# Reading the interface between a minibinder and MucR

MucR is a transcriptional regulatory protein from Alphaproteobacteria. The site considered here is a largely helical surface that mixes hydrophobic side chains with small and polar residues, bordered by loops.

Target sequence: MAEPEEGESFDSPNLMALTAGIVSNYVTNNPVPQQDLIELILDVHVALETATNNTPTVFRAPLVPAVPIKHSVTPEFIVCLEDGKKFKFLTRHLKTKFNLTPAEYRRKWGLSADYPMVAPNYAQKRAEMAKAAKLGHRKR

Starting minibinder, 70 residues: SDDEERRFIRALVLLILEALFAARRGRSLRRIRRRAAAVRRRIRRAGRPRRRIEQAANLLDDIFDAYPDQ

All structures and outcomes here come from computational prediction, with nothing measured in the laboratory. Each step makes one substitution in the binder and compares the result with the parent sequence, meaning the best design up to that point.

## Step 1: Tyr67→Phe

Q: Would Tyr67→Phe tighten or loosen the predicted grip on the target?

A: Loosen it, by a wide margin in the prediction. Tyr67 lies in a loop near the binder's C-terminus and rests against the target's Pro62. Phenylalanine keeps the ring and drops only the hydroxyl, yet the binder can no longer be placed reliably. The hydroxyl may matter to this loop, although the proline contact alone does not explain why. Tyr67 stays.

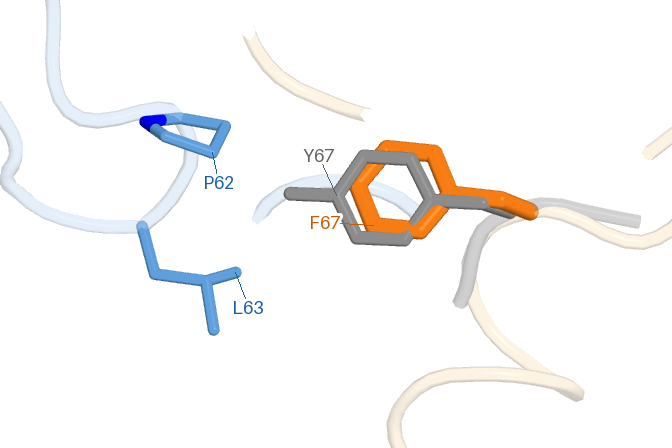
Tyr67→Phe laid onto the parent's pose, with the old side chain in gray, the new one in orange and target residues Pro62 and Leu63 in blue. Only one of the repeated predictions is pictured each time, with dashes for its possible hydrogen bonds; the description keeps to bonds found in a majority of the models.

## Step 2: Arg52→Thr

Q: Hypothetically, would Arg52→Thr make this binder worse at binding the target or better?

A: Better, as modelled. From the binder's third helix, Arg52 forms a hydrogen bond to the backbone of target Val27 and leans on target Thr28. Threonine gives up both interactions and simply sits against Val27. Perhaps the hydrogen bond does not repay the cost of holding a long, flexible, charged side chain in place. This variant becomes the parent sequence.

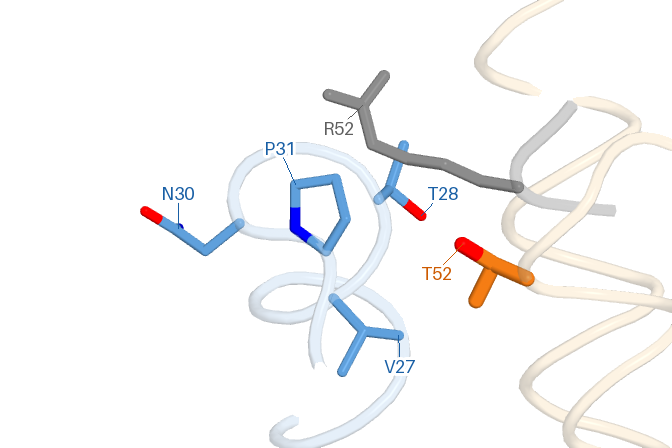
Arg52→Thr beside target residues Val27, Thr28, Asn30 and Pro31.

## Step 3: Asp2→Tyr

Q: Is predicted binding to the target preserved in the Asp2→Tyr variant?

A: Yes, it is expected to be essentially preserved. Asp2, at the start of the binder's first helix, only grazes target Thr28, whereas the larger tyrosine settles against it. Added contact at this edge of the interface seems to be worth little, and the parent sequence keeps Asp2.

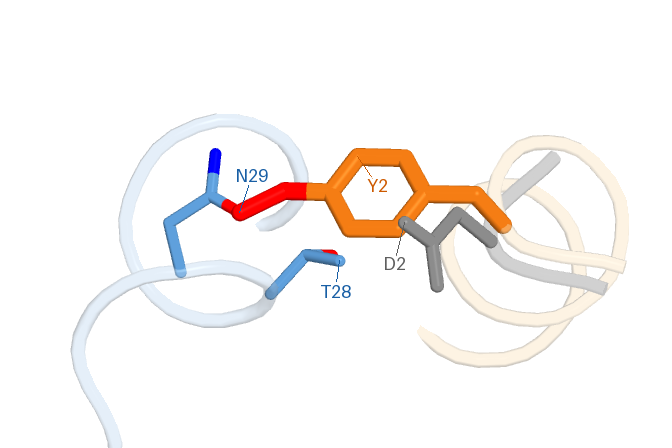
Asp2→Tyr with target residues Thr28 and Asn29.

## Step 4: Leu17→Arg

Q: How does predicted affinity change with Leu17→Arg?

A: Predicted affinity falls sharply. Leu17, in the binder's first helix, nestles among target Met16, Thr19, Ile41 and His45. With arginine there, no dependable bound arrangement emerges. The likely reason is that a pocket suited to leucine cannot take a longer side chain whose charge would have to be partly stripped of water. Leu17 is retained.

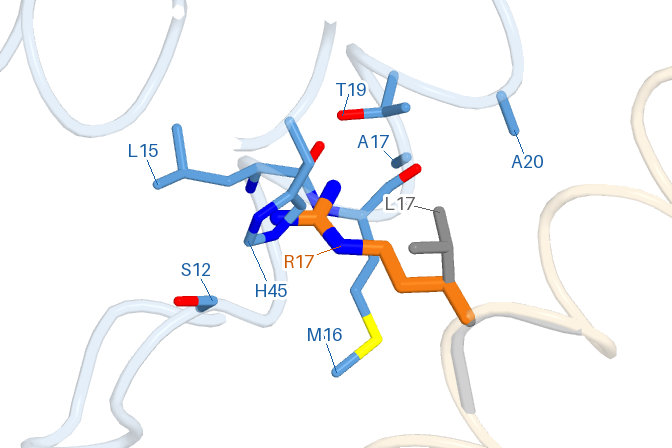
Leu17→Arg laid onto the parent's pose, among target residues including Met16, Thr19, Ala20 and His45.

## Step 5: Leu20→Trp

Q: Would Leu20→Trp strengthen or weaken the modelled hold on MucR?

A: Weaken it greatly, according to the model. Leu20 sits about a turn beyond Leu17 on the binder's first helix and touches Pro62 in a target loop. The tryptophan variant has no well-defined position on the target, so its contacts cannot be read. Its double ring may be too bulky for the space beside that loop. The substitution is dropped.

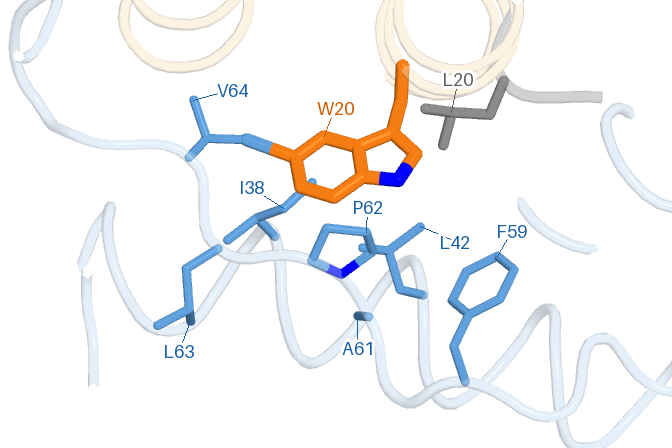
Leu20→Trp near target residues including Ile38, Leu42, Phe59 and Pro62.

## Step 6: Leu17→Ile

Q: Would Leu17→Ile be expected to make this binder worse or better at binding?

A: Far worse, in the prediction. Isoleucine matches leucine in size and is similarly hydrophobic, but the fit against target Met16, Thr19, Ile41 and His45 gives way to an uncertain placement of the whole binder. Isoleucine branches next to the backbone and leucine one carbon farther out, which suggests that this pocket selects for shape too. The parent sequence is unchanged.

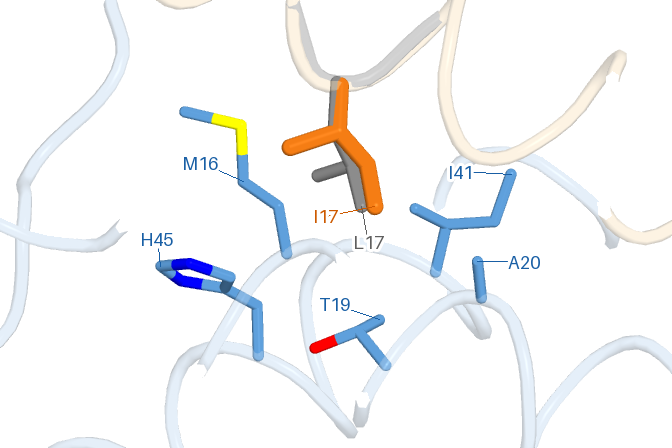
Leu17→Ile laid onto the parent's pose, with target residues Met16, Thr19, Ala20, Ile41 and His45.

## Step 7: Leu14→Tyr

Q: Does the Leu14→Tyr variant preserve computed binding?

A: Yes, computed binding is about the same. Leu14, on the binder's first helix, lies against target Met16. Tyrosine keeps that contact and also reaches target Ala17. The position apparently has room for a ring but gains nothing clear from it, so Leu14 remains.

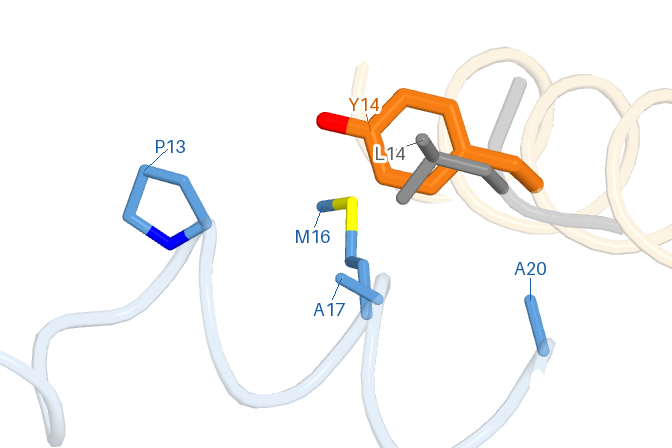
Leu14→Tyr alongside target residues Pro13, Met16, Ala17 and Ala20.

## Step 8: Ile9→Gln

Q: What change in predicted affinity results from Ile9→Gln?

A: Predicted affinity drops steeply. Ile9 projects from the binder's first helix onto target Ser24 and Val27. With glutamine, the model finds no trustworthy way to seat the binder. A flexible, polar amide is probably a poor replacement for a compact hydrocarbon where the two helices meet. Glutamine is not carried forward.

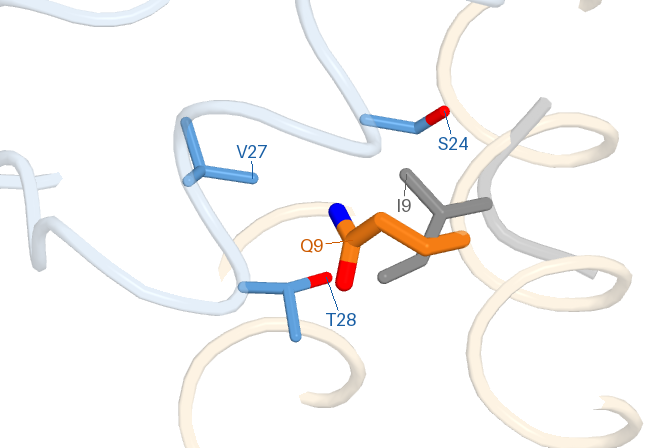
Ile9→Gln facing target residues Ser24, Val27 and Thr28.

## Step 9: Phe21→Leu

Q: Would Phe21→Leu tighten or loosen the computed grip on the target?

A: Loosen it severely, as computed. Phe21, late in the binder's first helix, lies against target Met16 and His45. Leucine is also hydrophobic, but it leaves the binding arrangement unresolved. Aromatic rings pair well with methionine and histidine, so the loss of a broad, flat face is a plausible cause. Phe21 is kept.

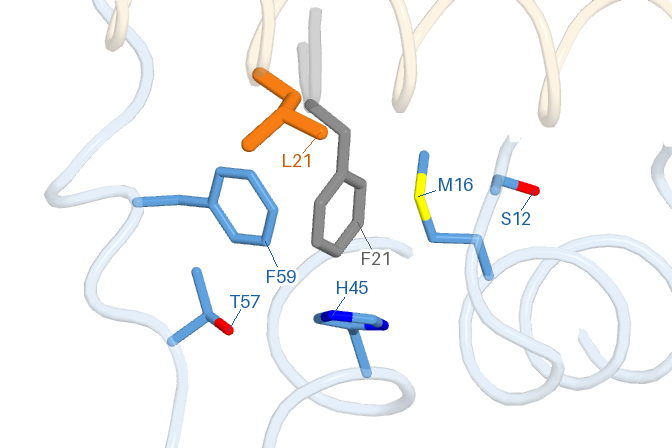
Phe21→Leu with target residues including Met16, His45, Thr57 and Phe59.

## Step 10: Ile9→Val

Q: Hypothetically, would Ile9→Val leave the design worse or better at binding MucR?

A: Better, the prediction says. The binder's Ile9 touches target Ser24 and Val27, while valine, one carbon smaller, keeps only Ser24. Elsewhere, the backbone of binder Gln55 gains a hydrogen bond to target Gln34. Trimming the side chain while keeping it branched and nonpolar may let the third helix settle more favorably. Val9 joins Thr52 in the parent sequence.

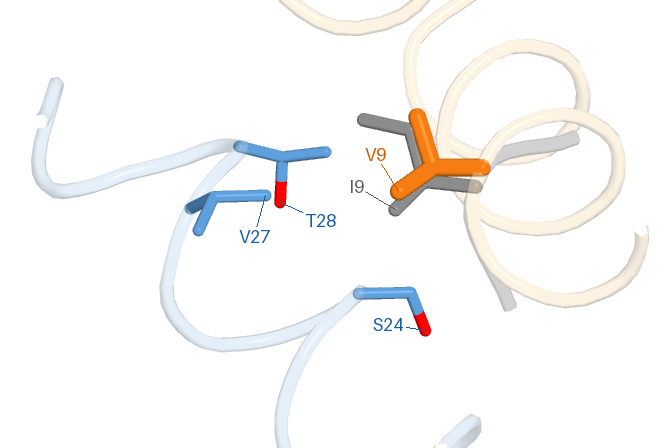
Ile9→Val facing target residues Ser24, Val27 and Thr28.

## Step 11: Arg6→Tyr

Q: Is modelled binding preserved in the Arg6→Tyr variant?

A: No, modelled binding is reduced. In the parent sequence, Arg6 of the first helix lies along target Asn25 and Thr28. Tyrosine meets target Ser24 and Asn25 instead, and the backbone of binder Arg10 gains a hydrogen bond to Ser24. That bond does not bring a net gain, perhaps because flexible arginine suits this polar patch better than a rigid ring. Arg6 stays.

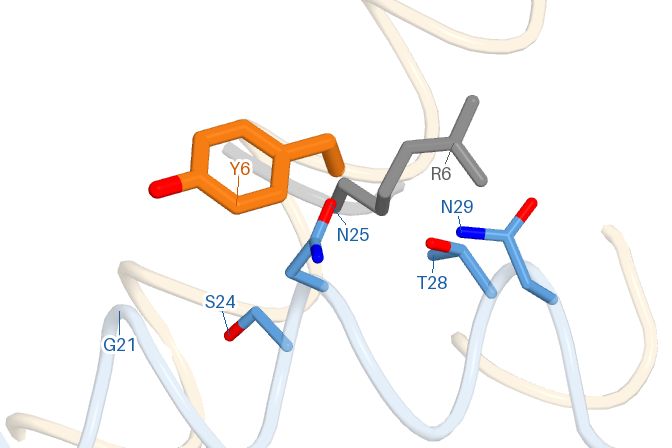
Arg6→Tyr near target residues including Ser24, Asn25 and Thr28.

## Step 12: Leu17→Ile

Q: With Val9 now in the binder, what does Leu17→Ile do to predicted affinity?

A: Predicted affinity again falls a long way. Here Leu17 contacts target Met16, Thr19 and Ile41, and the isoleucine variant once more lacks a reliable bound position. The same result from two parent sequences strengthens the inference that the point of branching matters. Leucine is retained.

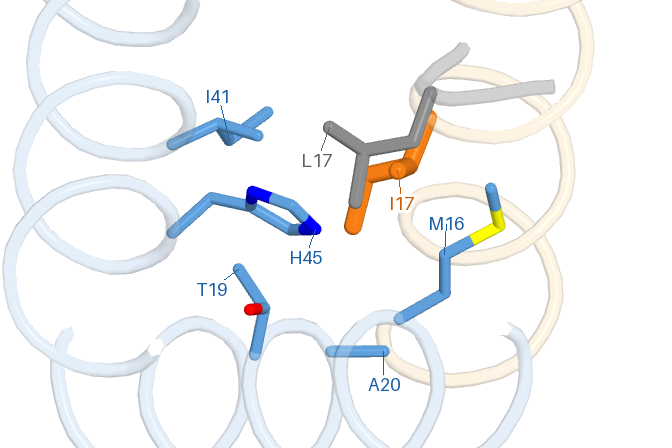
Leu17→Ile among target residues Met16, Thr19, Ala20, Ile41 and His45.

## Step 13: Ile63→Trp

Q: Would Ile63→Trp be expected to tighten or loosen the hold on the target?

A: Loosen it, in the model. Ile63, on the binder's third helix, just brushes target Val64, while tryptophan reaches target Ile38. A new hydrophobic contact looks attractive, so the contacts alone do not explain the decline. Accommodating the large ring may cost more than it returns. The variant is set aside.

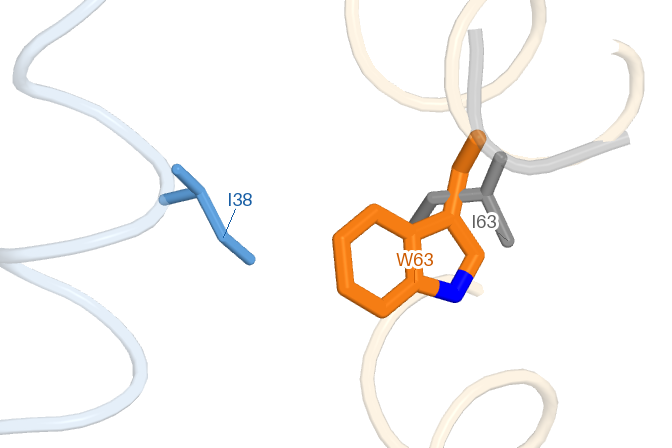
Ile63→Trp with target residue Ile38, the parent binder laid onto the new pose.

## Step 14: Ile63→Tyr

Q: In the prediction, would Ile63→Tyr make this binder worse or better?

A: Neither, as predicted binding stays about level. The faint contact with target Val64 is replaced by packing against target Ile38 and Pro68, and the binder shifts position. Binder Arg24 now meets target Val64, binder Asp62 forms a hydrogen bond to target His71, and binder Ala66 touches target Pro68. This appears to be an alternative fit of similar quality, despite the added contacts. The parent sequence keeps Ile63.

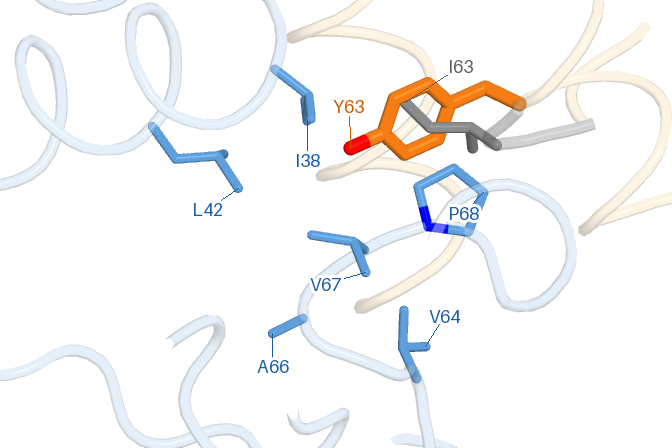
Ile63→Tyr among target residues including Ile38, Leu42, Val64 and Pro68.

## Step 15: Ile63→Phe

Q: Is predicted binding maintained with Ile63→Phe?

A: No, it is predicted to be reduced. Where the binder's isoleucine skims target Val64, phenylalanine finds no consistent partner. None of the aromatic residues tried here improves on isoleucine. Tyrosine may break even because its hydroxyl makes a partly exposed ring easier to tolerate. Ile63 again remains.

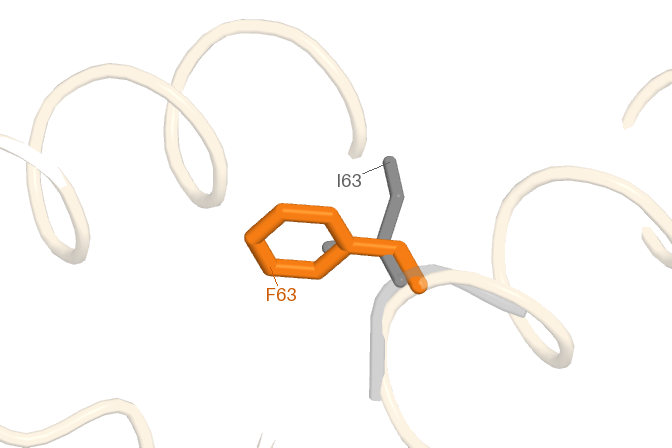
Ile63→Phe with the parent binder laid onto the new pose and no target residue near enough to draw.

## Step 16: Ala56→Ile

Q: How does predicted affinity respond to Ala56→Ile?

A: Predicted affinity falls heavily. Ala56, in the binder's third helix, makes only glancing contact with target Leu37. Isoleucine presses against that leucine, but the hydrogen bond from the backbone of binder Gln55 to target Gln34 disappears. The added bulk probably props the helix away from the target. Alanine is kept.

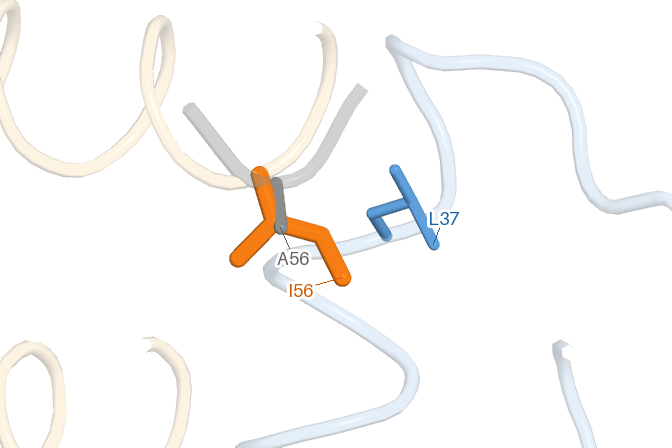
Ala56→Ile next to target residue Leu37.

## Step 17: Phe21→Trp

Q: Would Phe21→Trp tighten or loosen the modelled grip on MucR?

A: Neither, likely, since the two are modelled as about equal. In the current parent sequence, Phe21 touches target Met16, His45, Thr57 and Phe59, of which tryptophan keeps Met16 and Phe59. Set beside the leucine result, this suggests that the position needs an aromatic face and allows some latitude in its shape. With no clear gain, Phe21 stays.

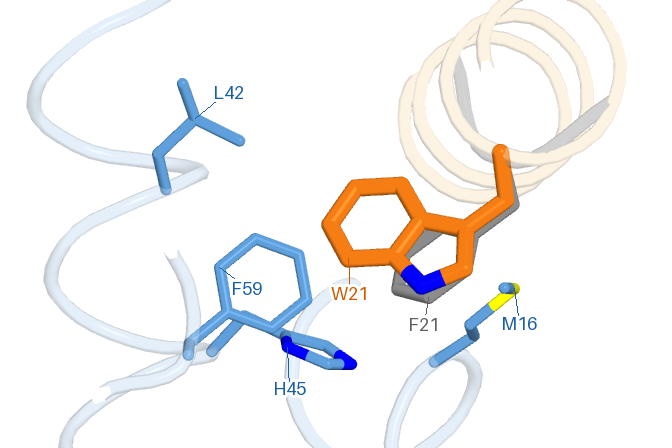
Phe21→Trp with target residues Met16, Leu42, His45 and Phe59, the parent binder laid onto the new pose.

## Step 18: Arg10→Glu

Q: Hypothetically, would Arg10→Glu make the binder worse at engaging the target or better?

A: Better, by computation. At this position on the binder's first helix, both side chains lie over target Ala20 and Gly21, so the contacts do not account for the gain. One possibility is electrostatic: the binder is rich in arginine, and a negative charge one turn from its Arg6 could ease repulsion and steady the helix. Glu10 enters the parent sequence.

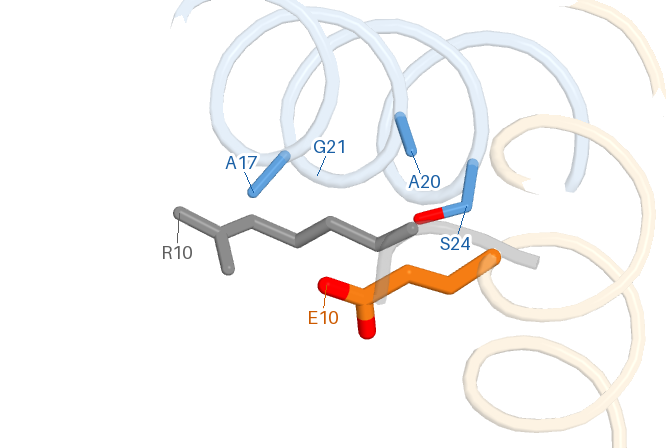
Arg10→Glu beside target residues Ala17, Ala20, Gly21 and Ser24.

## Step 19: Leu17→Met

Q: Is computed binding to the target preserved in the Leu17→Met variant?

A: No, computed binding is greatly reduced. Methionine touches the same target residues as leucine: Met16, Thr19, Ile41 and His45. Farther away, binder Phe21 loses target Thr57, and the backbone of binder Gln55 loses its hydrogen bond to target Gln34, which pairs with binder Asp62 instead. The longer, unbranched side chain may fill the pocket differently and disturb the seating of both helices. Leu17 stays.

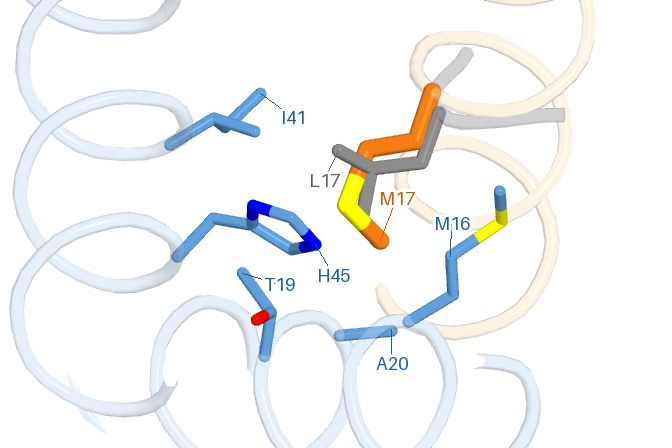
Leu17→Met among target residues Met16, Thr19, Ala20, Ile41 and His45.

## The resulting design: Ile9→Val + Arg10→Glu + Arg52→Thr

The best design overall carries the substitutions from steps 2, 10 and 18. It is predicted to bind far better than the starting sequence, and its interface is modelled with confidence.

Final sequence: SDDEERRFVEALVLLILEALFAARRGRSLRRIRRRAAAVRRRIRRAGRPRRTIEQAANLLDDIFDAYPDQ

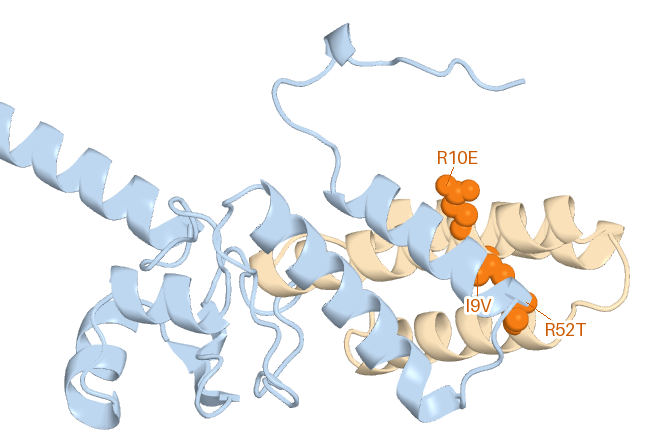
The whole final complex, with the target in pale blue, the binder in pale orange and the side chains that differ from the start as orange spheres.

## What MucR wants from a binder

The predictions favor a hydrophobic stripe along the binder's first helix, where Val13, Leu14, Ile16, Leu17 and Phe21 cover a target surface that includes Met16, Ile41 and His45. Binder position 17 appears to need leucine's particular shape, and position 21 an aromatic ring. Position 9 does best with a small, branched, nonpolar side chain, while position 10 prefers glutamate to arginine and position 6 prefers arginine to tyrosine.

On the binder's third helix, Leu59 rests on target Leu37 and Ile38, and Arg51 and Gln55 form hydrogen bonds to the backbone of target Val32. The bond from the Gln55 backbone to target Gln34 appears with one improvement and vanishes in two large setbacks, so it seems worth protecting. Nearby, the predictions favor compact binder residues, threonine at 52 and alanine at 56.

They argue against arginine, isoleucine or methionine at binder position 17, glutamine at 9, leucine at 21, added bulk at 20 or 56, and removal of the Tyr67 hydroxyl. New aromatic rings at 2, 14 or 63 are neutral at best. Throughout, extra contact is a poor guide to predicted affinity, and the modelled gains come from smaller side chains around an unchanged hydrophobic core.